# A nanobody against a DUF982 protein, one substitution at a time

The target is a DUF982 domain-containing protein from Bradyrhizobium; its sequence, possibly one domain of the whole, is MAIYLHLQTHGMAPKEIACITKAYEQTLRALCVKDRDDPLTELVAKTIIKFAQTGIKDPALISAQAISELEMR

The starting binder is a nanobody, numbered here straight along its chain: EVQLQASGGGLVQAGGSLRLSCAASRSDSRMVKTGWYRQAPGKQRELVASILYNGRTRYPDSVKGRFAISRDNAENTVYLQMNSLKPEDTAVYYCNTLVDVDEEFWGQGTQVTVSS

Predicted starting complex, target first:
Amino acid sequence: MAIYLHLQTHGMAPKEIACITKAYEQTLRALCVKDRDDPLTELVAKTIIKFAQTGIKDPALISAQAISELEMR
Amino acid sequence: EVQLQASGGGLVQAGGSLRLSCAASRSDSRMVKTGWYRQAPGKQRELVASILYNGRTRYPDSVKGRFAISRDNAENTVYLQMNSLKPEDTAVYYCNTLVDVDEEFWGQGTQVTVSS
Repeated sequence: MAIYLHLQTHGMAPKEIACITKAYEQTLRALCVKDRDDPLTELVAKTIIKFAQTGIKDPALISAQAISELEMR
Repeated sequence: EVQLQASGGGLVQAGGSLRLSCAASRSDSRMVKTGWYRQAPGKQRELVASILYNGRTRYPDSVKGRFAISRDNAENTVYLQMNSLKPEDTAVYYCNTLVDVDEEFWGQGTQVTVSS
């Protein structure tokens, strides 16, 4: 679990945390990030939270937006 | 205060090759995401290759199969191998990296000119 993810979700509602966590895990799987200590995990966490904060509530859509940003932007 | 040194540009004929280099000034910098971008006069800057810390790479269709991005872990340097160059590839090429997720750095541009 990325440290950024833990710090930024402190105090959020449980439903929001579950959504972000699901999007995060889905994104790590899609990018083939196997090592939980890989510094890429922190960048993924930051990107997931960025898109969640825009109001997107669907974990799959958050993940798709994050992957697009990480790979093609 | 990471500085990026981009080099390797020049003049080549169509069909030729060039290899661009982007070296970080500090060997302890974690380049979590690095991209090569290009900008031709009158056009918007566009991504031409990206590499993530785990080695995953992506390319737009316009250069796929001709350009290859790679990273030398020992030298903290990212390369762009450009093959089968076309006049349309003429541009200033820039490297960009994210260090430790919070800091974005750009190298100076290097001119690539492809003559017909």

Every structure and every binding outcome below is computed by a model; none has been measured.

## 1. S50->W

Start in CDR2, the binder's second loop. S50 is small and polar, and its side chain hydrogen-bonds to the backbone of the target's E71. Put a large aromatic tryptophan there instead. Tighter or looser binding after S50->W? Looser, and by a wide margin, the model predicts, so the template stays as it is.

W50 still hydrogen-bonds to E71's backbone and now leans on that residue too. But nearby, the binder's K33 loses its bond to E69, L47 leaves M72 and L52 leaves L31. Probably the bulk of tryptophan disturbs its neighbours.

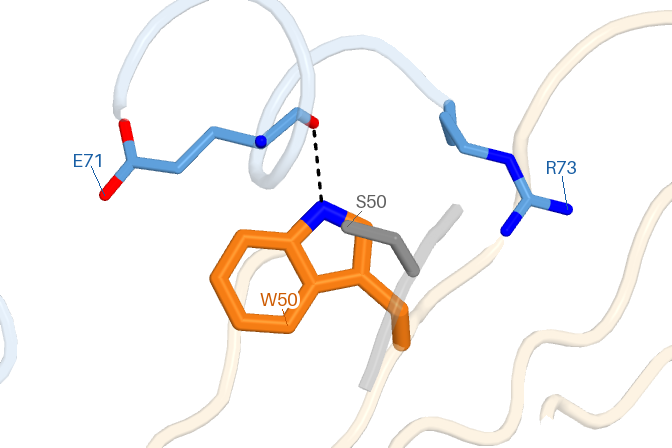
S50->W, with the old side chain in gray, the new one in orange and the target's E71 and R73 in blue. Here and below, any dashes link polar atoms that lie close in one sampled model; a bond that most other predictions lack is treated as absent in the text.

## 2. R58->I

Further along CDR2, R58 lies against the target's E71 and M72 and forms a salt bridge with E71. Isoleucine is greasy and carries no charge. Does R58->I give this binder better affinity for the target than the template has? No, much poorer affinity, by the prediction. The template is unchanged.

I58 still touches E71, but the salt bridge is gone, and so is S50's hydrogen bond to the same target residue. The likely reason is charge: an acidic residue has lost its basic partner.

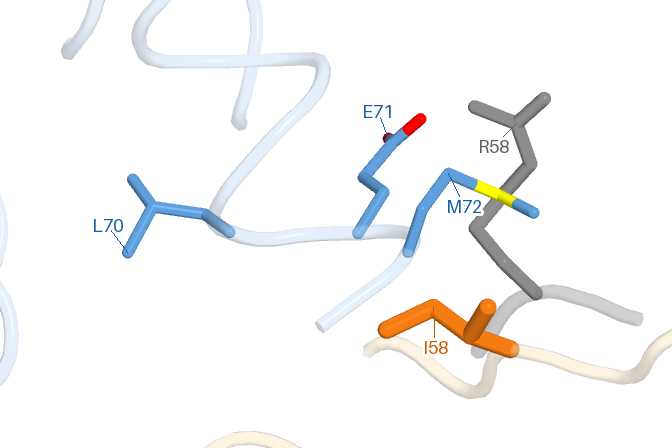
R58->I beside the target's L70, E71 and M72.

## 3. R56->H + D102->N

Two substitutions arrive together. In CDR2, R56 touches the target's L31 and E71 and makes a salt bridge with E71. In CDR3, D102 only grazes K46. Assuming the R56->H + D102->N mutant were built, would it beat the template at binding the target? Probably not; it is predicted to fall far short, and the template holds.

The model settles on no trustworthy placement for this mutant, so there are no new contacts to read. Histidine is a less reliable positive charge than arginine, which may weaken the pairing with E71, but the two substitutions can't be told apart here.

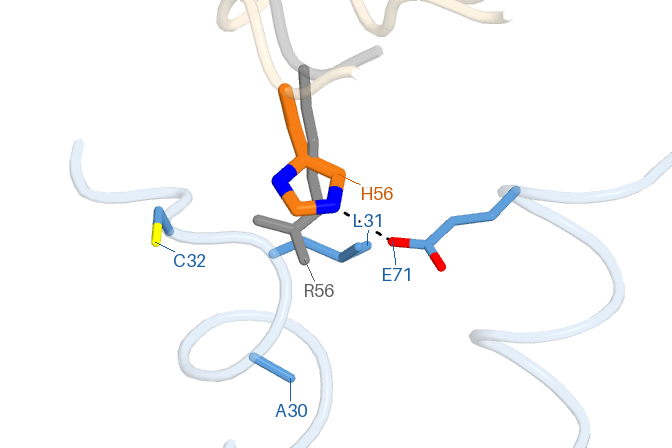
R56->H near the target's A30, L31, C32 and E71.

## 4. Y53->R

Y53, also in CDR2, rests on the target's P39. Close by on the target sits an acidic residue, D38. Suppose R53 were present. Would this binder become a poorer binder of the target? No, a better one, according to the prediction, and the mutant with R53 becomes the template.

R53 keeps the contact with P39 and adds a salt bridge with D38. The opposite charges plausibly account for the gain.

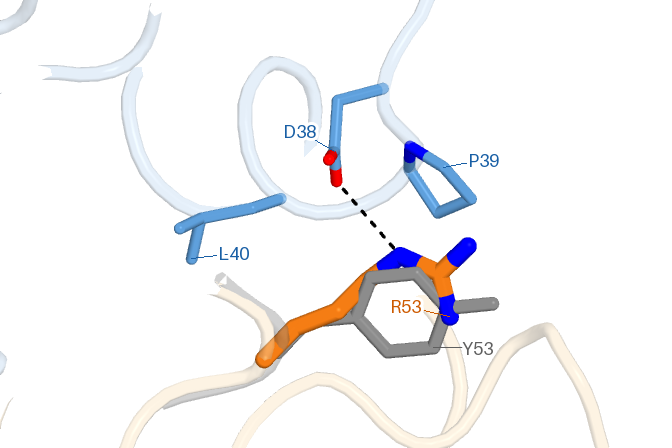
Y53->R near the target's D38, P39 and L40.

## 5. D28->N + V32->L

Both substitutions fall in CDR1. D28 has no lasting contact with the target. V32 sits against P39, L40 and L43, a nonpolar patch of the target. Tighter or looser binding after D28->N + V32->L? Tighter, the model expects, and both substitutions enter the template.

N28 remains without a lasting contact, while L32 meets the same three target residues as V32 did. Leucine is larger than valine and just as nonpolar, so it may fill that patch better. Still, the pair was tried together, and neither substitution can claim the gain.

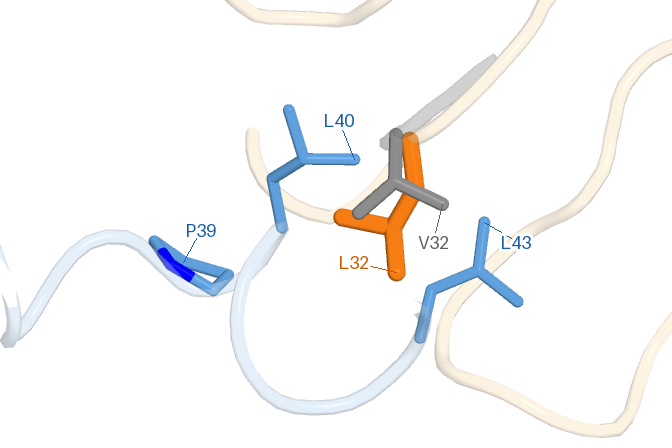
V32->L against the target's P39, L40 and L43.

## 6. R53->Y

Now return to position 53 in the new template. R53 pairs with the target's D38 and rests on P39; R53->Y brings back the original tyrosine. Does it give this binder better affinity for the target than the template has? No, about equal affinity is predicted, and R53 stays.

Y53 gives up the salt bridge but touches L40 as well as P39. Elsewhere, the binder's D102 now pairs with K46, while L32 loses L40. Perhaps aromatic contact makes up for the lost charge. Either way, the advantage of arginine seen earlier looks dependent on the surrounding sequence.

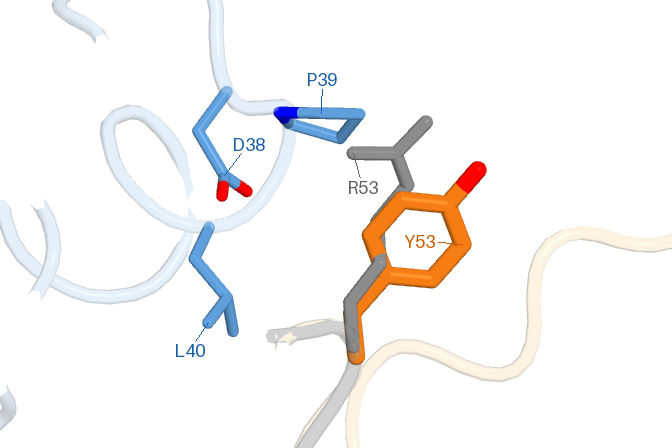
R53->Y near the target's D38, P39 and L40.

## 7. L98->R + V101->P

Move to CDR3. L98 lies on the target's L43. V101 touches E42, L43 and K46, and its backbone hydrogen-bonds to K46. Assuming the L98->R + V101->P mutant were built, would it beat the template at binding the target? Most likely, yes, says the prediction, and both substitutions are carried forward.

R98 keeps L43. P101 reaches Y4 along with E42 and K46, and retains the backbone bond to K46. Two salt bridges also appear, from the binder's R30 to E42 and from D102 to K46. These added charge pairs may help, but nothing here separates the effects of the two substitutions.

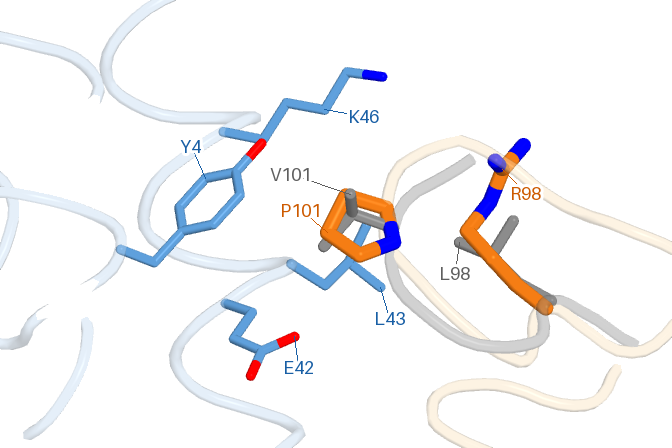
L98->R and V101->P near the target's Y4, E42, L43 and K46.

## 8. L32->M + N54->G

L32, in CDR1, covers the target's P39, L40 and L43. N54, in CDR2, touches L40, and its side chain hydrogen-bonds to the backbone of L31 and C32. Suppose L32->M and N54->G were present. Would this binder become a poorer binder of the target? Yes, a far poorer one, in the model's estimate. The template stands.

No dependable placement comes out, so the new contacts are unknown. Glycine has no side chain with which to replace asparagine's hydrogen bonds, a likely part of the trouble. How much methionine adds to it can't be said.

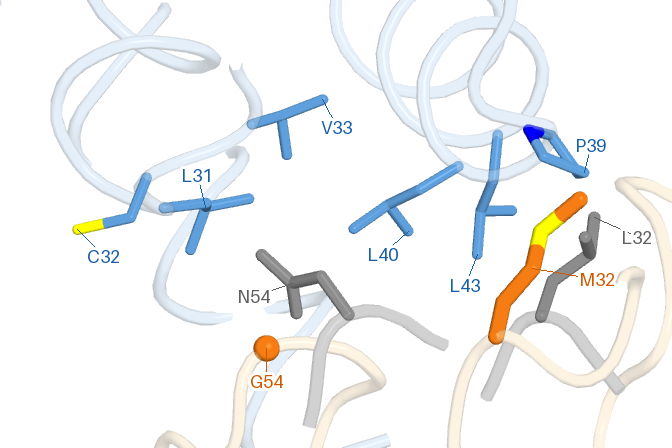
L32->M and N54->G near the target's L31, C32, V33, P39, L40 and L43.

## 9. R56->Y

R56 in CDR2 is busy in this template: it hydrogen-bonds to the backbone of the target's A30, touches L31 and forms a salt bridge with E71. Tyrosine is also large, but uncharged. Tighter or looser binding after R56->Y? Much looser, the model predicts, so R56 remains.

Y56 still touches L31 and E71, yet both the salt bridge and the bond to A30 are gone. Contact alone seems not to replace a positive charge facing E71.

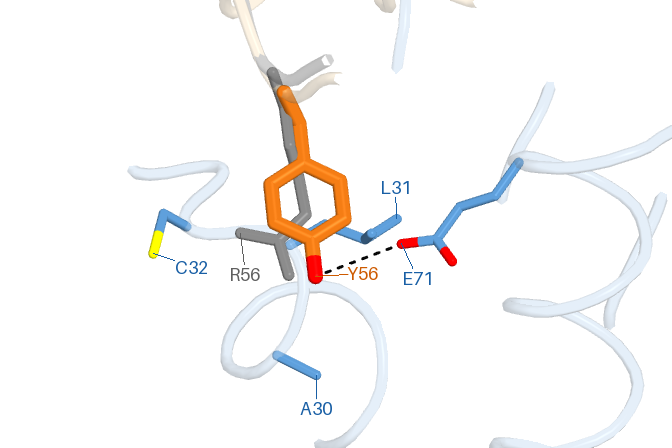
R56->Y near the target's A30, L31, C32 and E71.

## 10. S50->A

What if position 50 stays small but loses its polarity? S50 hydrogen-bonds to the backbone of the target's E71, and alanine has no hydroxyl group with which to do so. Does S50->A give this binder better affinity for the target than the template has? No, far poorer affinity, by the prediction, and serine stays.

A50 is left with only a faint contact with E71. The missing hydrogen bond is the likely cause.

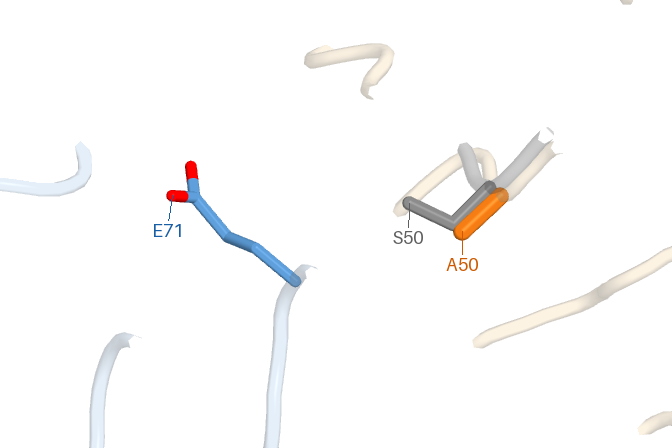
S50->A beside the target's E71.

## 11. N28->D + P101->V

This mutant restores two original residues. N28, in CDR1, has no lasting contact with the target. P101, in CDR3, touches Y4, E42 and K46, and its backbone bonds to K46. Assuming the N28->D + P101->V mutant were built, would it beat the template at binding the target? Probably not; the two are predicted to be even, and the template is kept.

V101 touches only K46, and the backbone bond is no longer seen. The binder's D100 also comes near E42, a pairing of like charges. Those contacts suggest a loss, so they don't explain the tie.

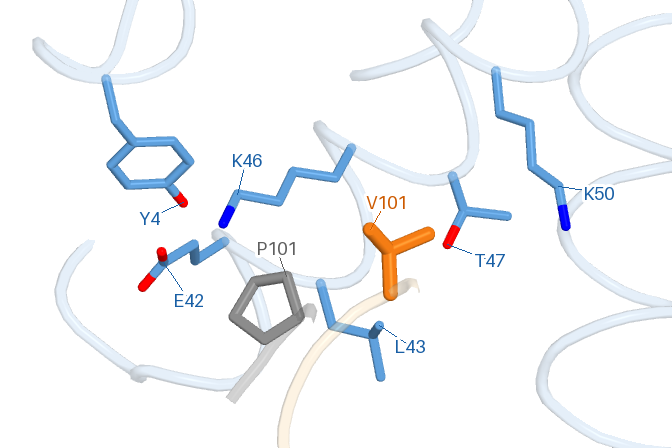
P101->V near the target's Y4, E42, L43, K46, T47 and K50.

## 12. K33->L + Y59->F

K33, in CDR1, reaches the end of the target chain: its side chain hydrogen-bonds to the backbone of E69, L70 and R73, and it lies on L70. Y59, in CDR2, just brushes M72. Suppose K33->L and Y59->F were present. Would this binder become a poorer binder of the target? Yes, a much poorer one, as modelled, and neither is adopted.

L33 keeps L70 but can't form lysine's hydrogen bonds. F59 has no lasting contact. The lost bonds probably matter, though the substitutions were not tried separately.

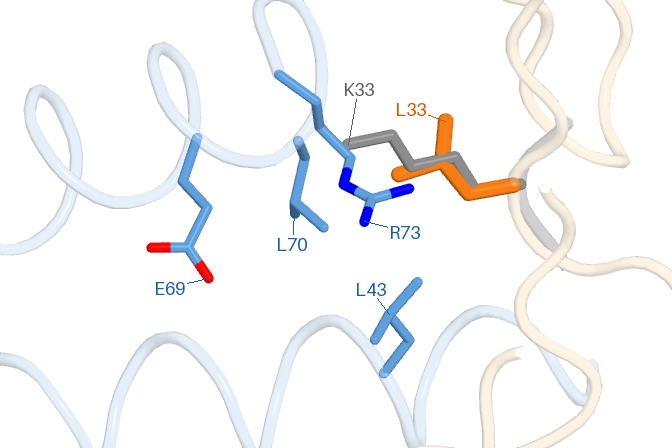
K33->L near the target's L43, E69, L70 and R73.

## 13. R58->N

Position 58 comes up again, this time with a polar replacement. R58 touches the target's E71 and M72 and pairs its charge with E71. Tighter or looser binding after R58->N? Looser, the prediction says, and the arginine stays.

N58 touches E71 and hydrogen-bonds to it, but loses M72 and the salt bridge. The binder's R30 also lets go of E42. A hydrogen bond from a shorter, neutral side chain seems an incomplete substitute for arginine's charge and reach.

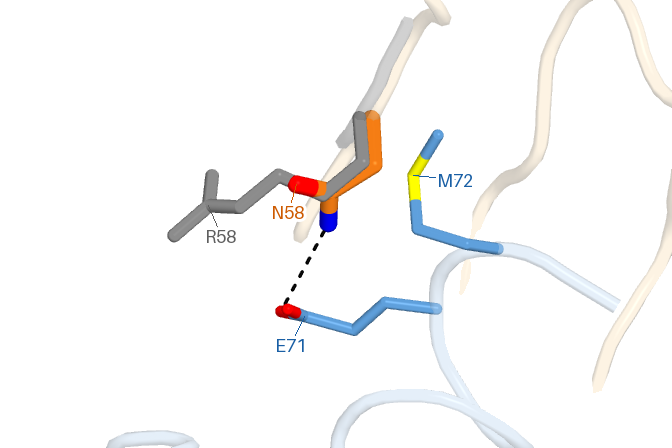
R58->N beside the target's E71 and M72.

## 14. L32->R

L32, in CDR1, faces the target's P39, L40 and L43. Arginine has helped elsewhere on this binder; what about here? Does L32->R give this binder better affinity for the target than the template has? No, far poorer affinity is predicted, and leucine keeps its place.

The model offers no reliable placement for R32, so its contacts are unknown. A charged side chain is likely a poor match for this nonpolar patch.

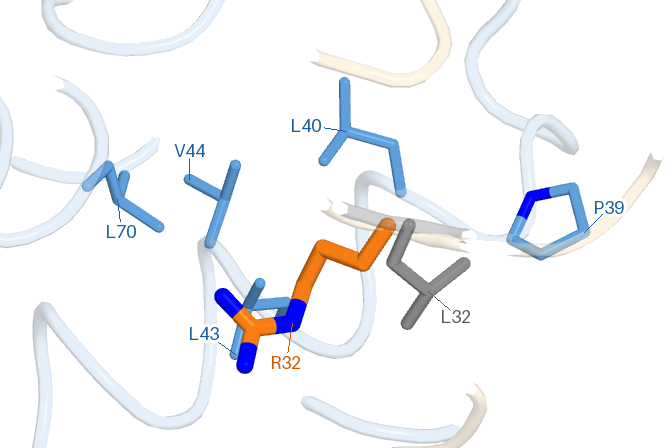
L32->R laid onto the earlier design's pose, near the target's P39, L40, L43, V44 and L70.

## 15. R56->G + Y59->R

Both substitutions are in CDR2. R56 bonds to the backbone of the target's A30, touches L31 and pairs with E71; Y59 has only a slight contact with M72. Could an arginine at 59 stand in for the one removed at 56? Assuming the R56->G + Y59->R mutant were built, would it beat the template at binding the target? Probably not; it is expected to fall far short, and the template holds.

Neither G56 nor R59 has a lasting contact with the target. The loss of R56's charge next to E71 is a likely factor, but the share due to Y59->R is unknown.

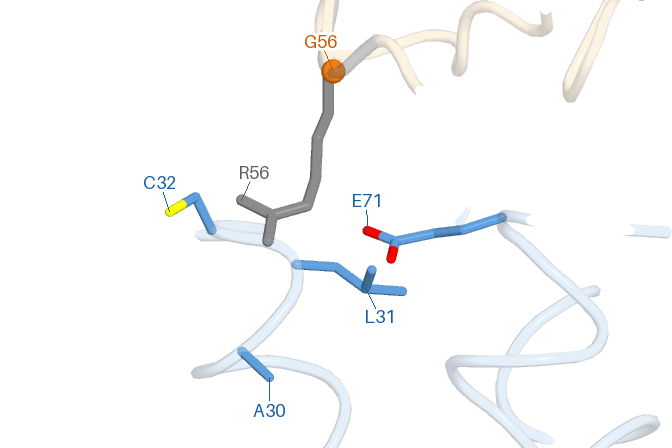
R56->G near the target's A30, L31, C32 and E71.

## 16. E104->D

E104, in CDR3, has no lasting contact with the target. Aspartate is shorter and has the same charge. Suppose D104 were present. Would this binder become a poorer binder of the target? No, about as good as before, in the prediction, and E104 stays in the template.

D104 has no lasting contact either. A modest change of size away from the target probably has little to act on.

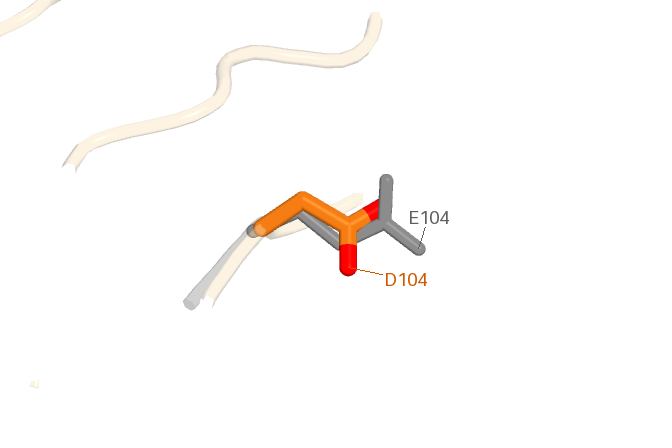
E104->D, with no target residue close enough to be drawn.

## 17. L52->F

L52, in CDR2, nestles against the target's L31 and L40. Phenylalanine is nonpolar too, but bigger and aromatic. Tighter or looser binding after L52->F? Far looser, by the model's reckoning, so leucine remains.

F52 touches L40, L70 and E71 but loses L31. Around it, the binder's K33 loses its bond to E69 and its contact with L70, and R30 loses its salt bridge with E42. The larger ring probably crowds this spot.

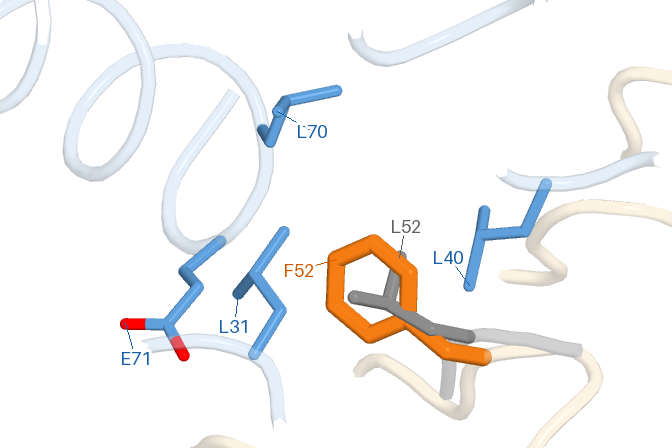
L52->F near the target's L31, L40, L70 and E71.

## Where the template ends up

The overall best is the template set by L98->R + V101->P. It also carries D28->N, V32->L and Y53->R, and it is predicted to bind far better than the starting binder. Its sequence is EVQLQASGGGLVQAGGSLRLSCAASRSNSRMLKTGWYRQAPGKQRELVASILRNGRTRYPDSVKGRFAISRDNAENTVYLQMNSLKPEDTAVYYCNTRVDPDEEFWGQGTQVTVSS

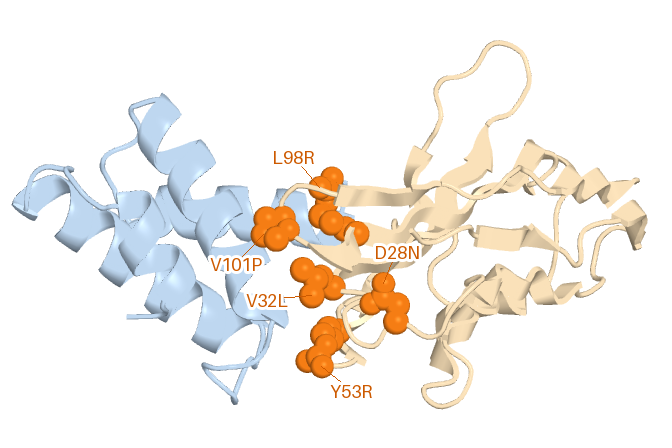
The whole final complex, with the target in pale blue, the binder in pale orange and the side chains that differ from the start as orange spheres.

## What this target wants from a binder

The predictions favor positive charge facing the target's E71. Arginine at binder positions 56 and 58 supplies it, and every replacement tried at either position is predicted to weaken binding, even when contact with E71 survives. Between them, position 50 favors a small, polar serine: alanine loses the hydrogen bond, and tryptophan is probably too bulky.

Against the nonpolar patch of P39, L40 and L43, position 32 favors an aliphatic side chain such as leucine. Arginine there is best avoided; methionine remains unclear, having been tried only alongside N54->G. Leucine also suits position 52, beside L31 and L40, where phenylalanine does badly despite being nonpolar.

Hydrogen bonds to the target's backbone look valuable too. Lysine at 33 and asparagine at 54 are worth keeping, although each was replaced only in company with another residue.

Position 53 is more forgiving. Arginine can pair with D38, but tyrosine is predicted to do equally well in a later template. In CDR3, arginine at 98 with proline at 101 is favored as a pair, though valine at 101 comes out even when combined with N28->D. Position 104, away from the target, tolerates aspartate.

The broad lesson is to match each part of the surface: positive charge for E71, snug aliphatic side chains for the nonpolar patch, and small or polar groups where the target's backbone offers a hydrogen bond. More contact, or a bigger side chain, is not by itself predicted to be an improvement.